The target is a NUDIX domain-containing protein from Bifidobacterium.

Target sequence: MGESKEVDYYHGVYGYIEDPTANKLLVVKKTKGAYKGKFDLPGGGQQAGETREDTLRREIREETGADLVEGNDYFISRATTEWTDDDQNPRTLVHTFEIARAVVGAADESVTSSDTDGCCYMAKIAMNPRNASPLVLEALGHFDAVDPDIAEKDA

Starting minibinder sequence: MNLFEKIKEIFREFMKDGEKKEDLINLAESMEKMRERKDKGLKPLPGFSASPRVYKYLFIQVYKGLFELYEETKDKRIKKAMKELKKLRDF

All structures and binding effects here are computed from modelled interfaces, not measured.

## Step 1: D23F, K33L, R89Q

The first step tries D23F and K33L in the binder's helix 2, with R89Q in a loop; predicted binding drops. F23 keeps the aspartate's contact with target I125 but loses A126. L33 removes a positive charge near target R130, which ought to help, while Q89 gives up a salt bridge to target D147. The losses may outweigh that relief. The starting design remains the current lead.

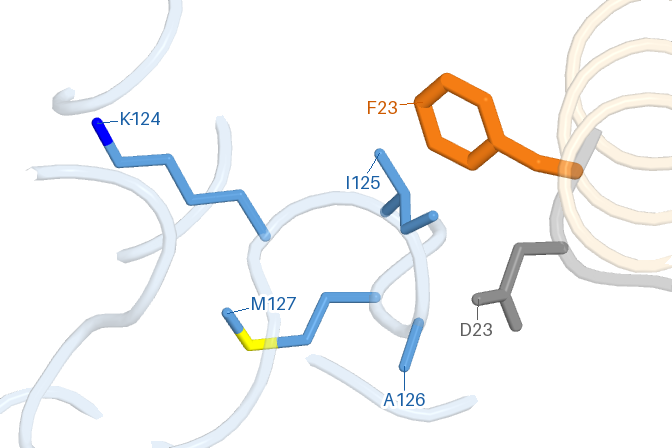
D23F beside target K124 to M127, with the old side chain gray, the new one orange and target residues blue. The close-ups each come from a single predicted structure, whose polar contacts are dashed; a bond that most other predictions lack is treated as absent in the text.

## Step 2: V54T, F67L

Computationally, the binder carrying V54T and F67L, both in helix 3, binds better than the current lead. Threonine is about the size of valine and still rests against target L137, but its hydroxyl adds a hydrogen bond to target E138. That could explain the gain, although position 67, which has no stable target contact before or after, may contribute indirectly. Both mutations are carried forward.

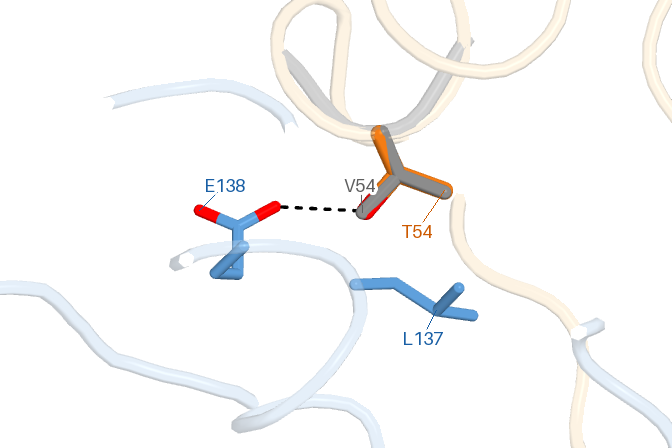
V54T beside target L137 and E138.

## Step 3: F48V, I60Y, Y63Q

Should the loop mutation F48V be adopted with I60Y and Y63Q in helix 3, the target is expected to be held about equally tightly. The smaller V48 keeps target P129 but loses R130, Y60 keeps target A145 but loses I150, and Q63 still meets I150. A new hydrogen bond from binder Q61 to target D144 may help offset the losses. None is kept.

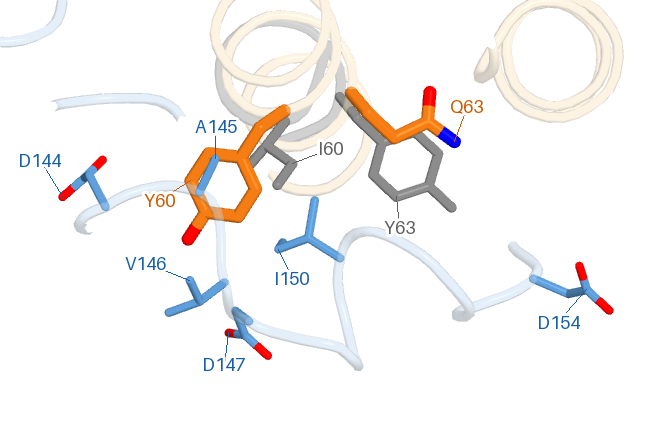
I60Y and Y63Q near target A145, D147 and I150.

## Step 4: L45I, T54V, L67E

In the variant with L45I in the loop and T54V and L67E in helix 3, the modelled interaction is strengthened. I45 settles against target P129, where leucine had no lasting contact. Nearby, binder G47 forms a main-chain hydrogen bond with target E82, and binder F48 moves from target P129 and R130 to P134 and E138.

Restoring valine at 54 removes the threonine's hydrogen bond, so that bond is evidently dispensable, and E67 stays off the target. The reseated loop is a plausible source of the gain, but no mutation is isolated. This variant becomes the current lead.

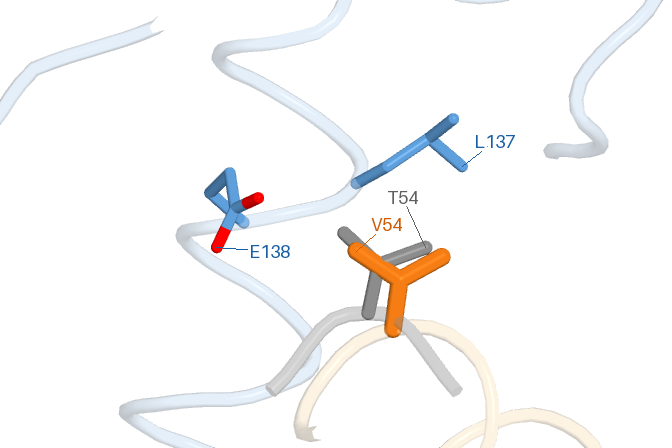
T54V beside target L137 and E138.

## Step 5: S51R, Y57Q

With S51R in the loop and Y57Q in helix 3, the predicted interaction loses a great deal of strength. Binder S51 hydrogen-bonds to target E138 through both backbone and side chain; arginine loses those bonds and brings its charge close to target R78. Binder Y57 bonds to the target's K124 backbone and lies across L140, D144 and A145, whereas glutamine retains only L140. Either change could be costly, and both are discarded.

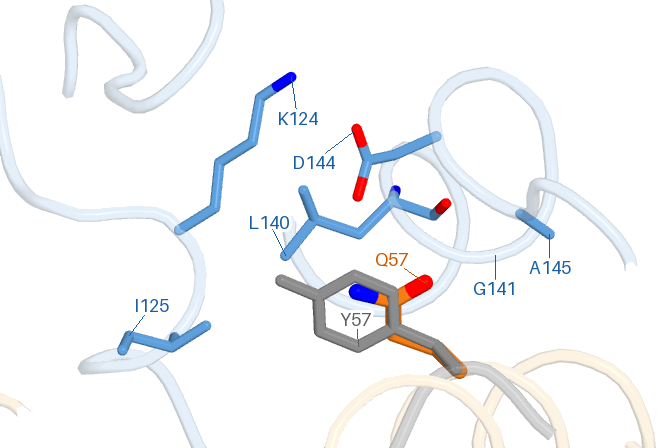
Y57Q among target K124, L140, D144 and A145.

## Step 6: L27E, I45M, R53S

Honestly, the L27E, I45M, R53S mutant looks like a big step backward in the prediction. It cannot be placed reliably on the target, so only the old contacts can guide us. In helix 2, L27 covers target I125 and N128, probably a poor site for a carboxylate, while loop residue I45 meets target P129. In helix 3, R53 runs along target F75, G141 and H142 and pairs with E138, a reach serine cannot match. The current lead stands.

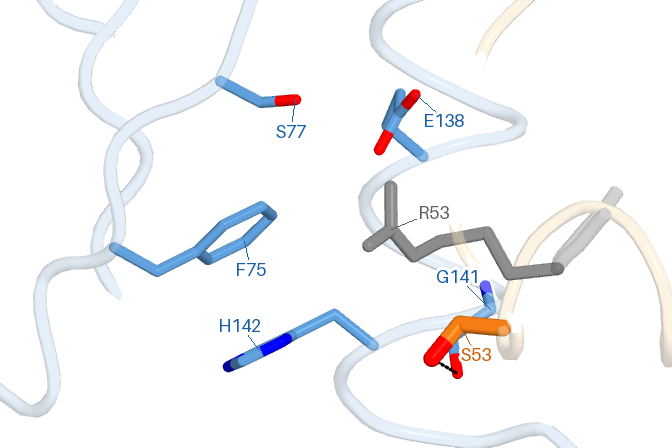
R53S near target F75, E138, G141 and H142.

## Step 7: I60L, Q61M

Next come I60L and Q61M in helix 3; binding holds steady, per the model. Leucine meets target A145 as isoleucine does, and methionine takes over glutamine's contact with target I125. This suggests that both sites accept side chains of similar size, and that position 61 can do without its amide. Neither mutation is carried forward.

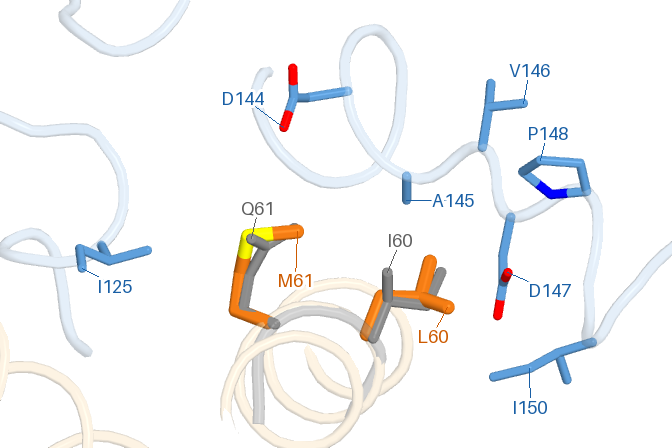
I60L and Q61M near target I125, D144 and A145.

## Step 8: S30W, A50H, R89F

The binder carrying S30W in helix 2 and the loop mutations A50H and R89F is computed to bind far less well than the current lead. Where serine touches only target P129, tryptophan spreads across N128 to R130. The binder shifts, and its I45 and G47 lose their holds on target P129 and E82, perhaps because of the added bulk. Positions 50 and 89 lose only marginal contacts. The variant is dropped.

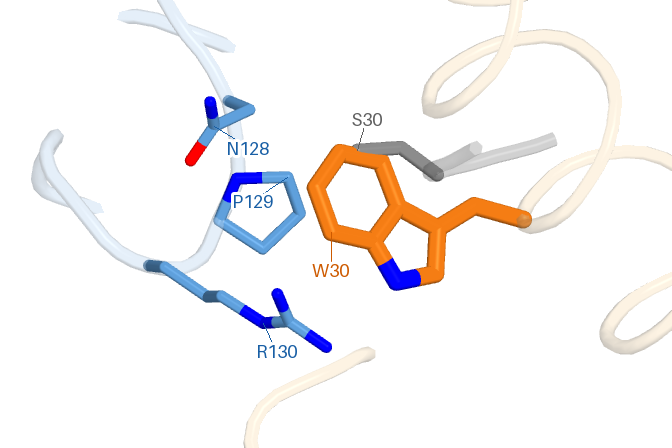
S30W beside target N128, P129 and R130.

## Step 9: L24Q, K86F

Should L24Q in helix 2 and K86F in helix 4 be adopted, the target is predicted to be held much more weakly. No trustworthy bound arrangement emerges. In the current lead, L24 sits against target I125, while K86 lies along target I150 and forms a salt bridge with D154. Making the first polar and the second uncharged plausibly loosens two separate patches. Neither is kept.

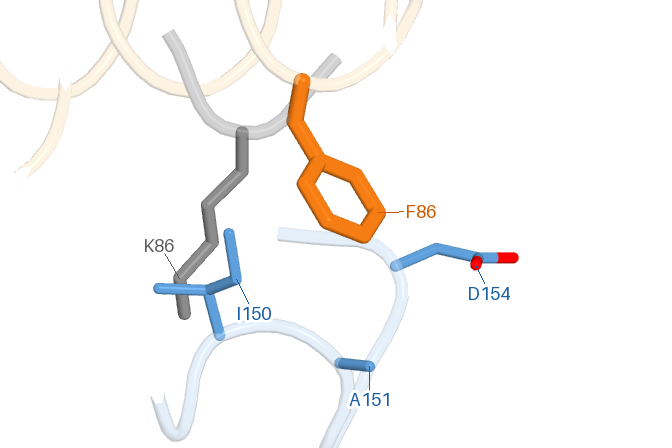
K86F near target I150, A151 and D154.

## Step 10: N26Y, F59M

In the variant with N26Y in helix 2 and F59M in helix 3, the computed interaction is greatly weakened. Y26 exchanges a hydrogen bond to target R130 for broader contact with N128 to R130, and M59 loses the phenylalanine's hold on target I150. Binder L27 and I45 also leave target I125 and P129, respectively. As in step 8, a large ring here may displace its neighbours. The current lead is unchanged.

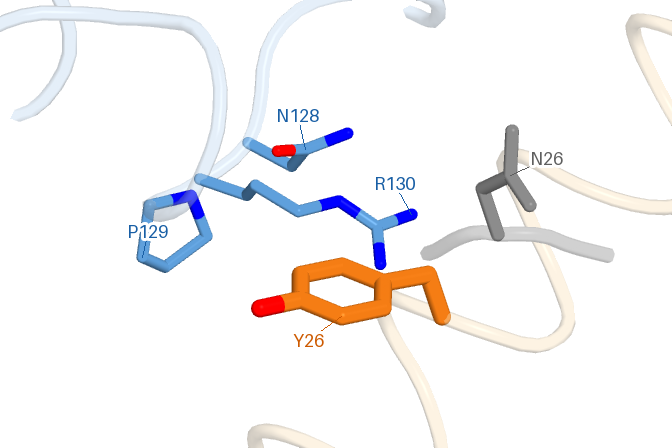
N26Y beside target N128, P129 and R130.

## Step 11: Y57R, Q61K

The modelled interaction of the helix 3 variant Y57R, Q61K loses much of the current lead's strength. Both new side chains form salt bridges with target D144, and R57 even keeps the bond to the target's K124 backbone, so the local contacts do not readily explain the drop. Losing the aromatic ring may matter, as may a lost hydrogen bond from binder S49 to target T80. Both mutations are discarded.

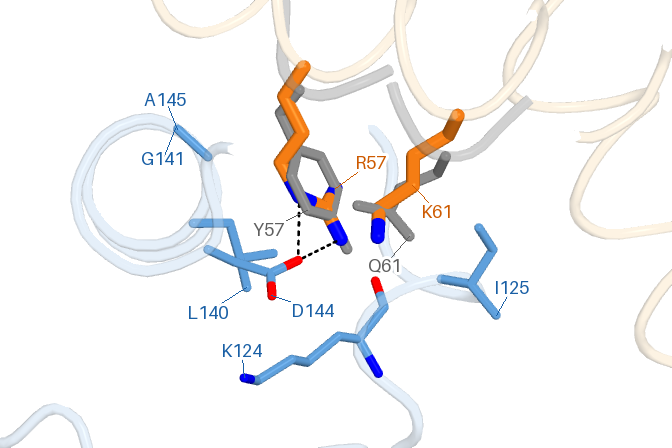
Y57R and Q61K among target K124, I125, L140 and D144.

## Step 12: D23L, A50S, K56H

Frankly, the D23L, A50S, K56H mutant looks like a major setback for predicted binding. In helix 2, L23 keeps target I125 and A126, and in the loop S50 loses only a glancing contact. In helix 3, however, the shorter, mostly neutral H56 gives up lysine's salt bridge to target D147. Binder I45 and F48 also slip off target P129 and P134, so the cost may be shared. None is kept.

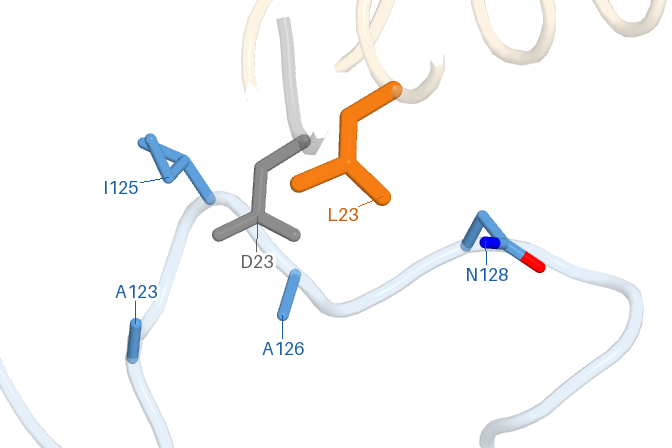
D23L near target A123, I125, A126 and N128.

## Step 13: D23F, F48E

This step tries D23F in helix 2 with F48E in the loop; binding falls, according to the model. F23 again loses target A126. The F48 ring sits among target A79, P134 and E138, whereas glutamate moves to P129, and binder I45 loses its contact there. A negative charge probably suits that partly nonpolar, partly acidic site poorly, though D23F may also contribute. The current lead stays.

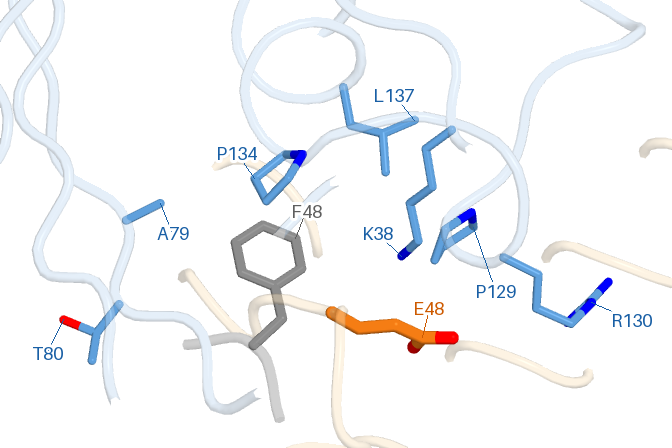
F48E near target A79, P129, R130 and P134.

## Step 14: Y57H, F59W

Computationally, the binder carrying Y57H and F59W in helix 3 binds less well than the current lead. Histidine reaches target L140 but none of tyrosine's other partners, and tryptophan, despite its size, fails to stay on target I150. Binder S51 also loses its backbone bond to target E138. Ring size and shape seem to matter beyond aromaticity alone. Neither mutation is retained.

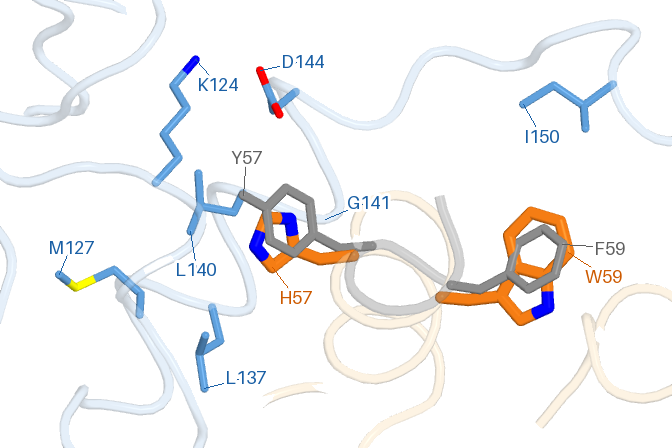
Y57H and F59W near target K124, L140, D144 and I150.

## Step 15: K20M, S49D, Y57F

Should K20M, S49D and Y57F be adopted, the predicted grip on the target stays about the same. In helix 2, M20 still touches target I125, while loop residue D49 loses serine's hydrogen bonds and merely grazes target T80. In helix 3, F57 cannot bond to the target's K124 backbone but lies against K124 and L140. Set beside glutamine, arginine and histidine, this suggests that the six-membered ring matters more than the hydroxyl. The current lead is retained.

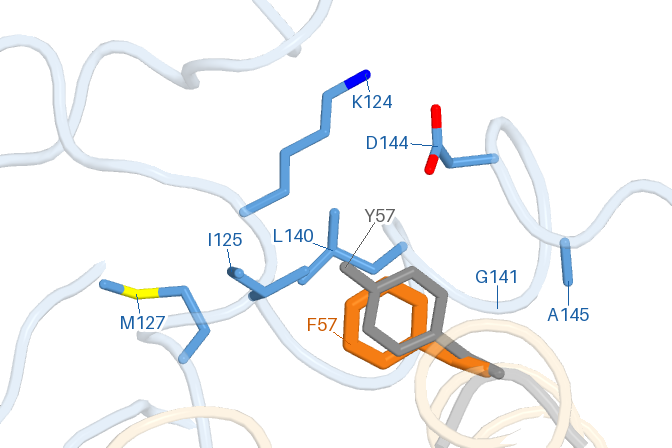
Y57F among target K124, L140, D144 and A145.

## Step 16: L27F, I45N

In the variant with L27F in helix 2 and I45N in the loop, the predicted interaction is severely weakened. The model finds no convincing placement, leaving no new contacts to read. Phenylalanine may be too bulky for leucine's place against target I125 and N128, and polar asparagine is an unlikely substitute for isoleucine against the target's P129 ring. Both are dropped.

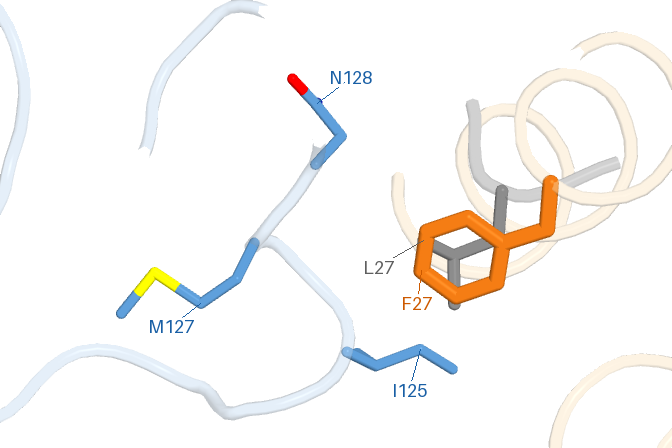
L27F near target I125, M127 and N128.

## Step 17: A50L, S51M, V54A

With A50L and S51M in the loop and V54A in helix 3, the computed interaction falls far short of the current lead's. M51 touches target P134 and E138 but cannot replace serine's hydrogen bonds. The smaller A54 keeps target L137 and loses E138, and L50 finds no lasting partner. Binder F48 also leaves E138, so a looser hold around that glutamate is a likely cause. None is carried forward.

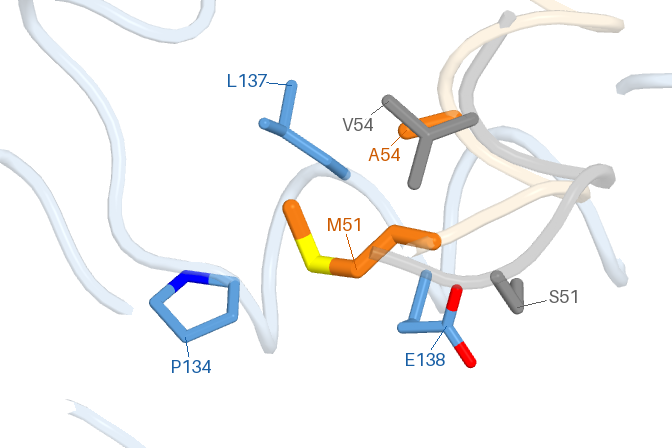
S51M and V54A beside target P134, L137 and E138.

## The final design

The best design by prediction is the one from step 4. It differs from the start by L45I and F67E, position 54 having returned to valine.

Final sequence: MNLFEKIKEIFREFMKDGEKKEDLINLAESMEKMRERKDKGLKPIPGFSASPRVYKYLFIQVYKGLEELYEETKDKRIKKAMKELKKLRDF

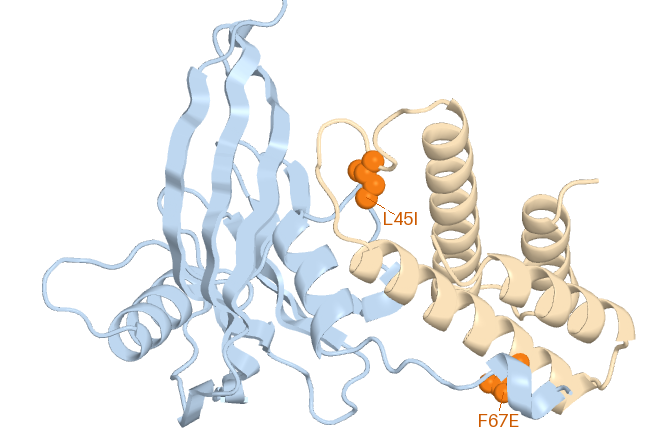
The final complex, with the target pale blue, the binder pale orange and side chains that differ from the start as orange spheres.

## What this target wants

Because the mutations come in groups, preferences at single positions are inferences. Along target I125 to P129, the predictions favor medium-sized aliphatic side chains: binder L24, L27 and I45. Around target E138, they favor a small hydrogen-bonding serine at binder position 51, a long, positive arginine at 53 and valine or threonine at 54, with a nonpolar residue at 48. Against target L140, they favor tyrosine or phenylalanine at 57. Further along, binder F59 covers target I150, while binder K56 and K86 pair with target D147 and D154. Binder positions 20, 49, 60, 61 and 63 appear more forgiving.

The predictions argue against large rings at binder positions 26, 27 and 30, polar replacements at 24, 27, 45 and 48, long side chains at 51, and removing the positive charges at 53, 56 and 86. They also disfavor trading the ring at 57 for a charge, even when new salt bridges form.